# Shaping a minibinder against a GatB domain protein

Our target is a transamidase GatB domain protein from the Terrabacteria group: MSLADQISDDLKTSMKARDTIRTATLRQVLAGIKNLRVQEGRGGTDVTDEEVTEILTREAKKRRESIETYTQHGRDELAAKEQAELAVIEDYLPEQMGADEIRAIVTEVVAATGASQPGDLGKVMGQLMPRVKGKADGKLVNRIVREQLGA

Our starting design is a 92-residue minibinder: SEARIESIEALILALRRKADNLEDLIEDLREILREMEKSGGGGSEAESRGIEAQIEELEQELRQLERELHRALREYRALRREERRSRRSRSQ

This is the structural model for those sequences.
């Protein structure tokens, strides 16, 4: 079953459960999938799981931007609603590494490269990125590397 | 003042997006109700009341968003008027 089919089924389930946040969120994701399906140049092929993942990533980014904006304007209730929608979207994305898991890998790479100073950041990131790309928050990765290099 | 205008523009866009999304969801739910009524009660009465309750909740949220949007637009227009006066003074 494709990711698009799972999201469609989950929308139906969320409507029966009267889960308003999940329903609103999945409706927006499915609207993005529909728009992609009708783009010129696609022929008759359905969307791929990779394309759906890109849509989910874009929808997550929109929520993160709204959270920041609402927080800056003191609209914590609106920010909380966007955070709940973000959590729904993140359930469909590849599991993200937590800080402890990232630290373990960074420690290994730092040891393997002999890195010891902030100037070694590029060396560490070059070996680290293949292992964390798509699985970890880039801001968190960078922060942990800087912490270990004394920056 | 450019930073303040940009900040309020971001808020307006976020509020508009949310309001538009709620309007679309409300219309989808209303269409489901119309189809259930057309089928002569094909779904259960409990399902219909559940959807009606969702619509009422979303309509209340939409009204709150619209009030906030109007407030943000008033602030935006005031900032734009102040900026226009400042440019005119510098130009003259």

The site is mostly helical, taking in target residues from Ser14 to Gln28 and from Lys62 to Glu85, and the binder meets it with two helices. Every structure and binding effect here is a computational prediction, not a measurement. We compare each mutant with the incumbent, the best design so far.

## 1. Positions 15, 21 and 28

We begin on the binder's first helix, with phenylalanine in place of Leu15, serine in place of Asn21 and glutamate in place of Asp28. The old residues meet target Tyr70, Gln28 and Arg27, respectively.

Against the incumbent, this mutant likely loses on binding. Phe15 additionally reaches target Leu78, and Ser21 keeps the hydrogen bond to Gln28. Glu28 retains a salt bridge to Arg27 but stops packing against it. That loss may matter, but we cannot single out one mutation.

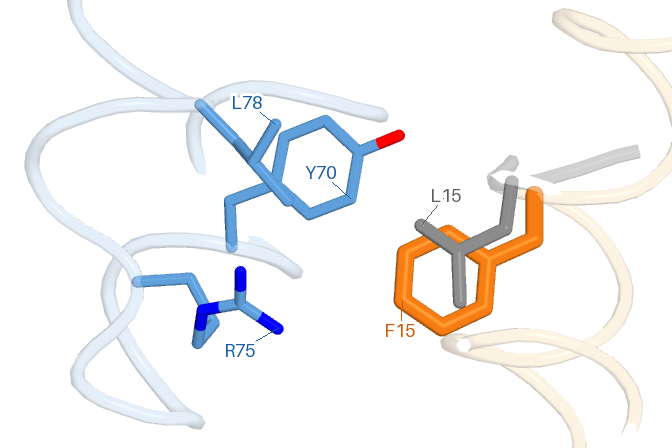
Phenylalanine in place of Leu15 near target Tyr70, Arg75 and Leu78, with the old side chain gray, the new one orange and the target blue. Only one of the repeated predictions is pictured each time, with dashes for its possible hydrogen bonds; the text goes by what most predictions agree on, which may be fewer bonds.

## 2. Position 14

Next comes isoleucine in place of Ala14, a first-helix residue that rests on target Tyr70 and hydrogen-bonds to it through the backbone.

Taken on its own, this mutation appears to favor binding in the predictions. The hydrogen bond goes, but Ile14 spreads across target Ser66, Thr69 and Tyr70. The larger nonpolar side chain probably covers surface that alanine leaves open. This mutant becomes the incumbent.

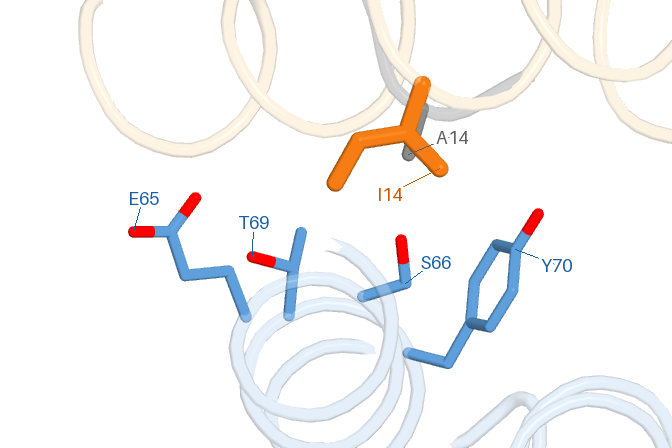
Isoleucine in place of Ala14, beside target Ser66, Thr69 and Tyr70.

## 3. Position 71

On the second helix, we try phenylalanine in place of Arg71, whose positive charge lies close to that of target Arg75.

Were the binder to take this on, we would expect essentially no change in binding. Phe71 finds no lasting contact, and the repulsion it removes is perhaps weak in water. We keep the arginine.

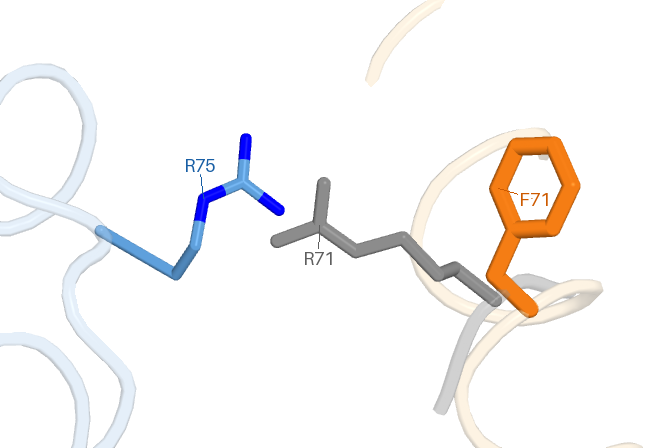
Phenylalanine in place of Arg71, with target Arg75.

## 4. Positions 15, 21 and 58

Now we put methionine in place of Leu15, threonine in place of Asn21 and, on the second helix, phenylalanine in place of Leu58. The originals touch target Tyr70, Gln28 and Thr20, respectively.

With these adopted, the binder is predicted to hold the target about as before. Met15 extends to target Arg75, and Phe58 to Thr23 and Ala24, but Thr21 gives up the hydrogen bond to Gln28. Gains and losses may cancel, and the incumbent stays.

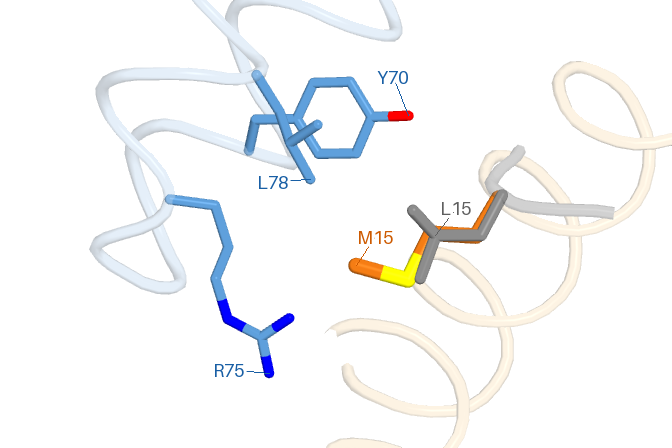
Methionine in place of Leu15, near target Tyr70, Arg75 and Leu78.

## 5. Positions 14, 21 and 65

Here we have methionine in place of Ile14, alanine in place of Asn21 and lysine in place of Leu65. Ile14 covers the target's Tyr70 patch, Asn21 bonds to target Gln28, and Leu65, on the second helix, leans on target Leu78.

Predicted engagement of the target wanes sharply, and the binder shifts position. Met14 keeps the same neighbors, but Ala21 lets go of Gln28 and Lys65 leaves Leu78. Putting a charge at a hydrophobic contact is a plausible cause, though not an isolated one. We discard all three.

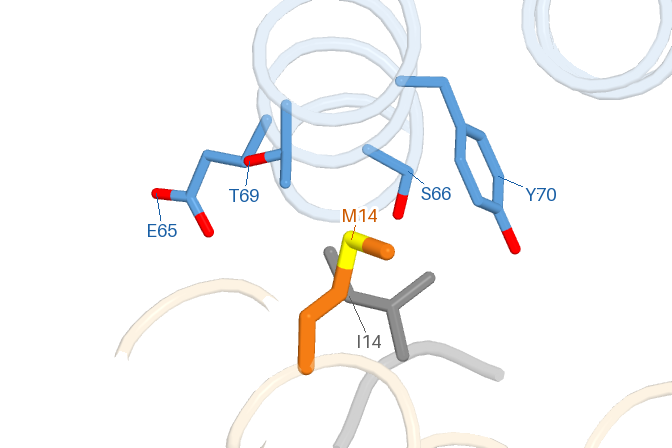
Methionine in place of Ile14, beside target Ser66, Thr69 and Tyr70.

## 6. Position 8

Early in the first helix, take threonine in place of Ile8, which lies against target His73.

Introduce it and you get no real shift in predicted binding. Thr8 only grazes the histidine, suggesting that this contact contributes little. Ile8 stays.

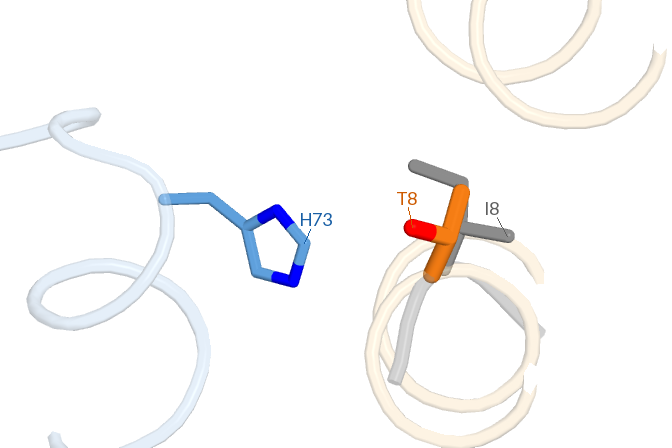
Threonine in place of Ile8, with target His73.

## 7. Positions 54, 57 and 68

The second helix receives arginine in place of Gln54, glutamine in place of Glu57 and alanine in place of Glu68. Gln54 touches target Arg18, Glu57 bonds to target Thr20, and Glu68 pairs with target Arg75 while resting on Leu78.

Against the incumbent, this mutant likely loses on binding, and heavily. Arg54 adds hydrogen bonds to target Met15, Asp19 and Thr23, and Gln57 still bonds to Thr20. But the salt bridge at position 68 disappears, and both that position and binder Leu65 come off Leu78. These losses may outweigh the new bonds, as may adding positive charge near the target's arginines. Nothing carries forward.

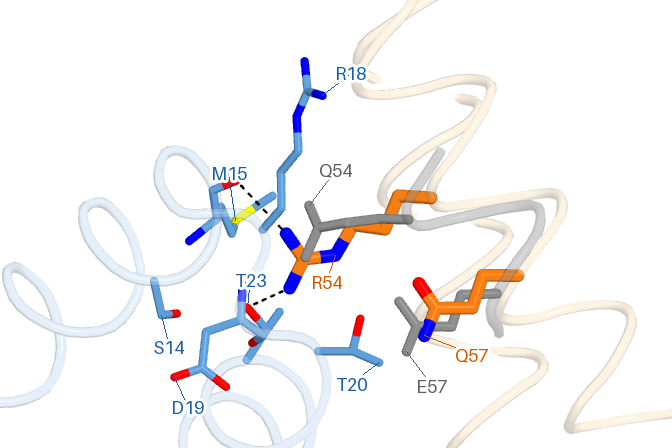
Arginine in place of Gln54 and glutamine in place of Glu57, near target Met15, Arg18, Asp19, Thr20 and Thr23.

## 8. Positions 11, 17 and 54

Consider glutamine in place of Leu11, lysine in place of Arg17 and tryptophan in place of Gln54. On the first helix, Leu11 nestles among target Thr69, Tyr70 and His73, and Arg17 bonds to target Ser66. Gln54 sits against target Arg18.

Taken together, these appear strongly to disfavor predicted binding. No reliable bound arrangement emerges, so we have no new contacts to read. A polar residue at 11 or a bulky ring at 54 could be responsible. The incumbent stands.

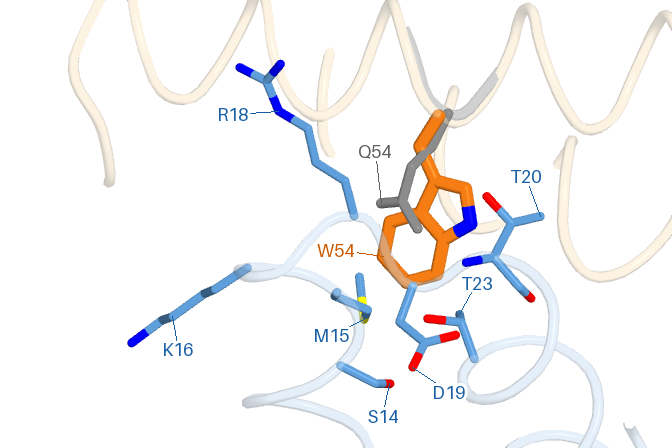
Tryptophan in place of Gln54, laid onto the incumbent's pose near target Met15, Arg18 and Thr20.

## 9. Positions 10, 21 and 32

Along the first helix, we try leucine in place of Ala10, glutamine in place of Asn21 and phenylalanine in place of Ile32. Ala10 only brushes target Thr69, Asn21 bonds to target Gln28, and Ile32 now hardly reaches target Met15.

Were the binder to take these on, the expected result would be improved binding. Leu10 remains marginal, and Gln21 preserves the hydrogen bond. Phe32 settles on Met15, joined by binder Leu29, while binder Gln54 bonds to the Met15 backbone and to target Thr23. Better enclosure of the methionine is an attractive explanation, although the credit belongs to the set. This is our new incumbent.

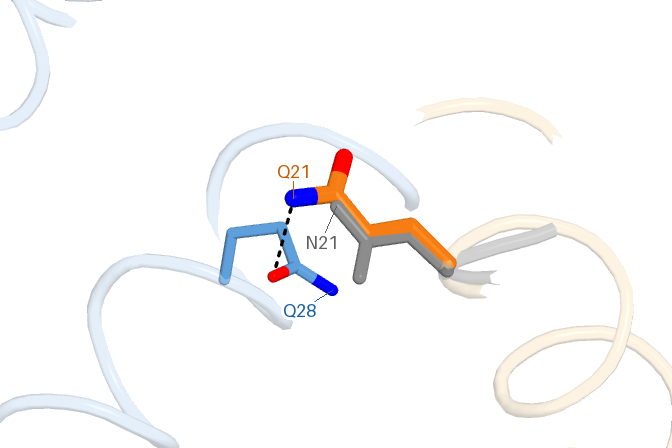
Glutamine in place of Asn21, with target Gln28.

## 10. Position 54

Now take threonine alone in place of Gln54, which holds those hydrogen bonds and rests on target Met15 and Arg18.

Once it is adopted, the modelled binder grips the target much as before. Thr54 drops the bonds and lies against target Thr20, Thr23 and Ala24, which may compensate. We keep glutamine.

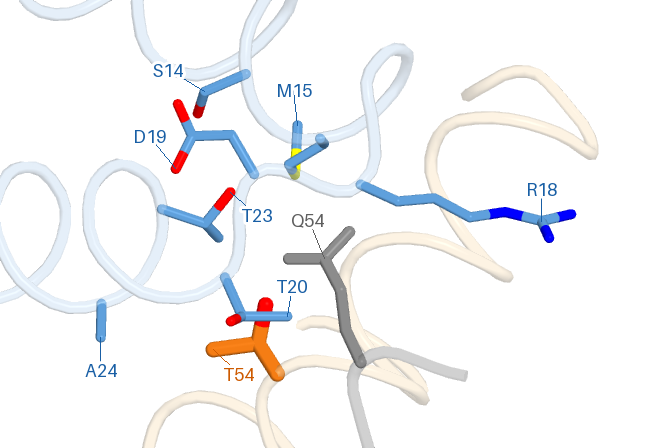
Threonine in place of Gln54, near target Met15, Arg18, Thr20, Thr23 and Ala24.

## 11. Positions 18, 50 and 54

This mutant has phenylalanine in place of Lys18, tryptophan in place of Gly50 and isoleucine in place of Gln54. Lys18, on the first helix, forms salt bridges with target Glu82 and Glu85. On the second, Gly50 skims target Arg18, and Gln54 bonds to target Met15 and Thr23.

Predicted engagement falls steeply, with no trustworthy placement of the binder. Lost charge pairing or crowding near Arg18 might explain it, but we cannot separate them. We drop this mutant.

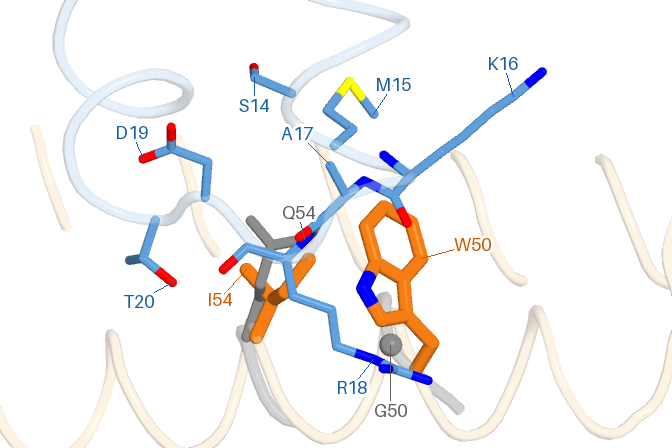
Isoleucine in place of Gln54 and tryptophan in place of Gly50, laid onto the incumbent's pose near target Met15, Lys16 and Arg18.

## 12. Positions 6, 8 and 84

Toward the chain's ends, we put leucine in place of Glu6, threonine in place of Ile8 and alanine in place of Arg84. Only Ile8 has a steady target partner, His73.

Introduce these and computed binding stays about level. Thr8 again grazes His73, and the others remain off the interface, which probably explains the indifference. The incumbent remains.

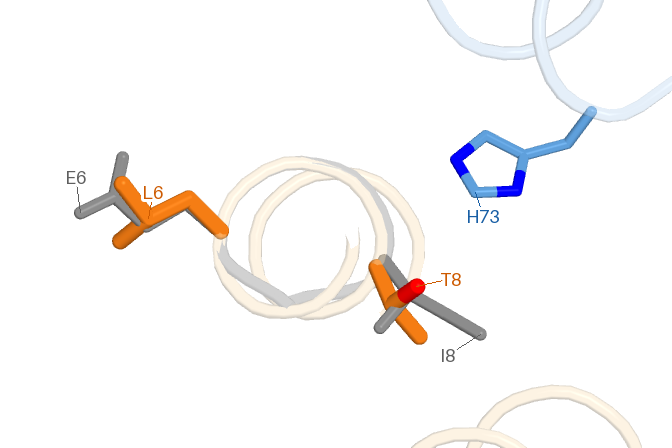
Threonine in place of Ile8 and leucine in place of Glu6, with target His73.

## 13. Position 78

Next is arginine in place of the binder's Ala78, a second-helix residue with no lasting target contact.

Against the incumbent, it likely ties on binding. Arg78 finds no partner either. Binder Glu75 loses its salt bridge to target Arg75, so that pairing seems dispensable. We keep alanine.

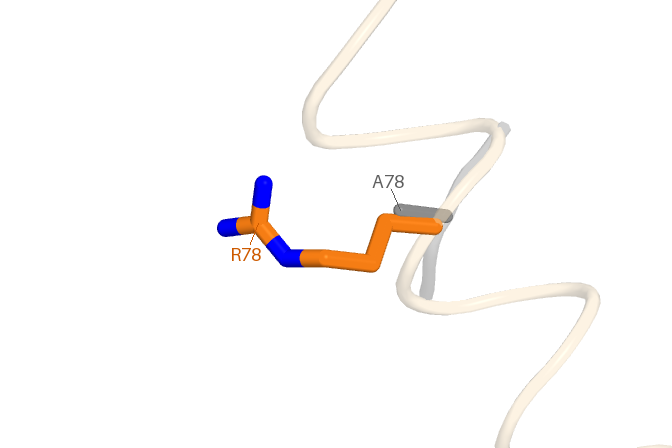
Arginine in place of Ala78, with no target residue close enough to draw.

## 14. Position 18

We try glutamine in place of Lys18, which pairs with target Glu82 and Glu85 but also lies near the positive target Arg63.

Taken on its own, the mutation appears to disfavor predicted binding. Gln18 hydrogen-bonds to target Tyr70 and Glu82, but a neutral amide cannot form salt bridges. Attraction to the glutamates apparently outweighs repulsion from Arg63, and lysine stays.

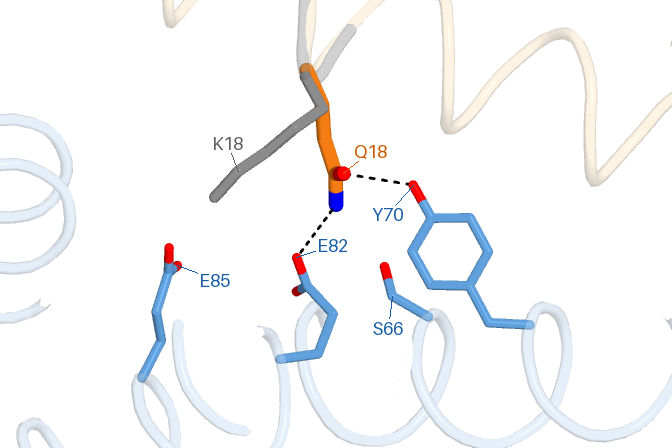
Glutamine in place of Lys18, among target Ser66, Tyr70, Glu82 and Glu85.

## 15. Position 50

Consider leucine in place of Gly50, the second-helix residue that just skims target Arg18.

Were the binder to take it on, we would expect little change in binding. Leu50 lies against Arg18, and binder Glu47 gains a salt bridge to target Lys16. The contacts do not explain why this brings no gain. Glycine stays.

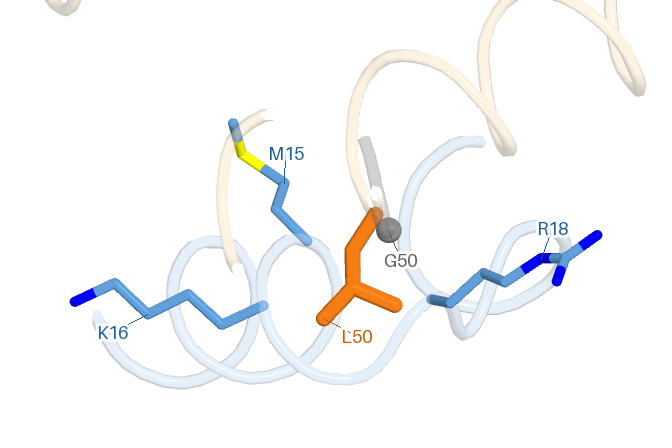
Leucine in place of Gly50, near target Met15, Lys16 and Arg18.

## What this target wants

The best design comes from mutant 9 and carries Leu10, Ile14, Gln21 and Phe32: SEARIESIELLILILRRKADQLEDLIEDLREFLREMEKSGGGGSEAESRGIEAQIEELEQELRQLERELHRALREYRALRREERRSRRSRSQ

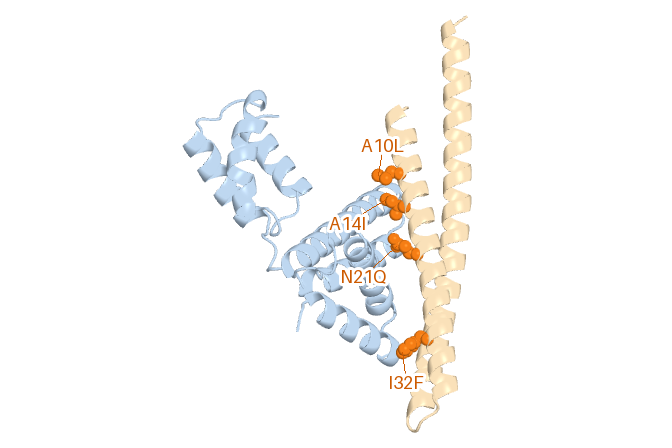
The final complex, with the target pale blue, the binder pale orange and the side chains changed from the start as orange spheres.

The predictions favor nonpolar side chains at binder positions 11, 14 and 15, around target Tyr70, and a positive charge at 18, facing target Glu82 and Glu85. Single mutations support isoleucine over alanine at 14 and lysine over glutamine at 18.

Combined mutations suggest, less firmly, that the predictions favor phenylalanine at 32 against target Met15, a hydrogen-bonding amide at 21 for target Gln28, leucine at 65 on target Leu78, and glutamate at 68 for target Arg75. Position 54 accepts glutamine or threonine, while 8, 50, 71 and 78 tolerate substitution without a predicted gain.

Avoid neutralizing Lys18, and be wary of polar residues at 11 and 65, alanine at 68, and very large side chains at 50 and 54, each seen only in combinations predicted to bind far worse.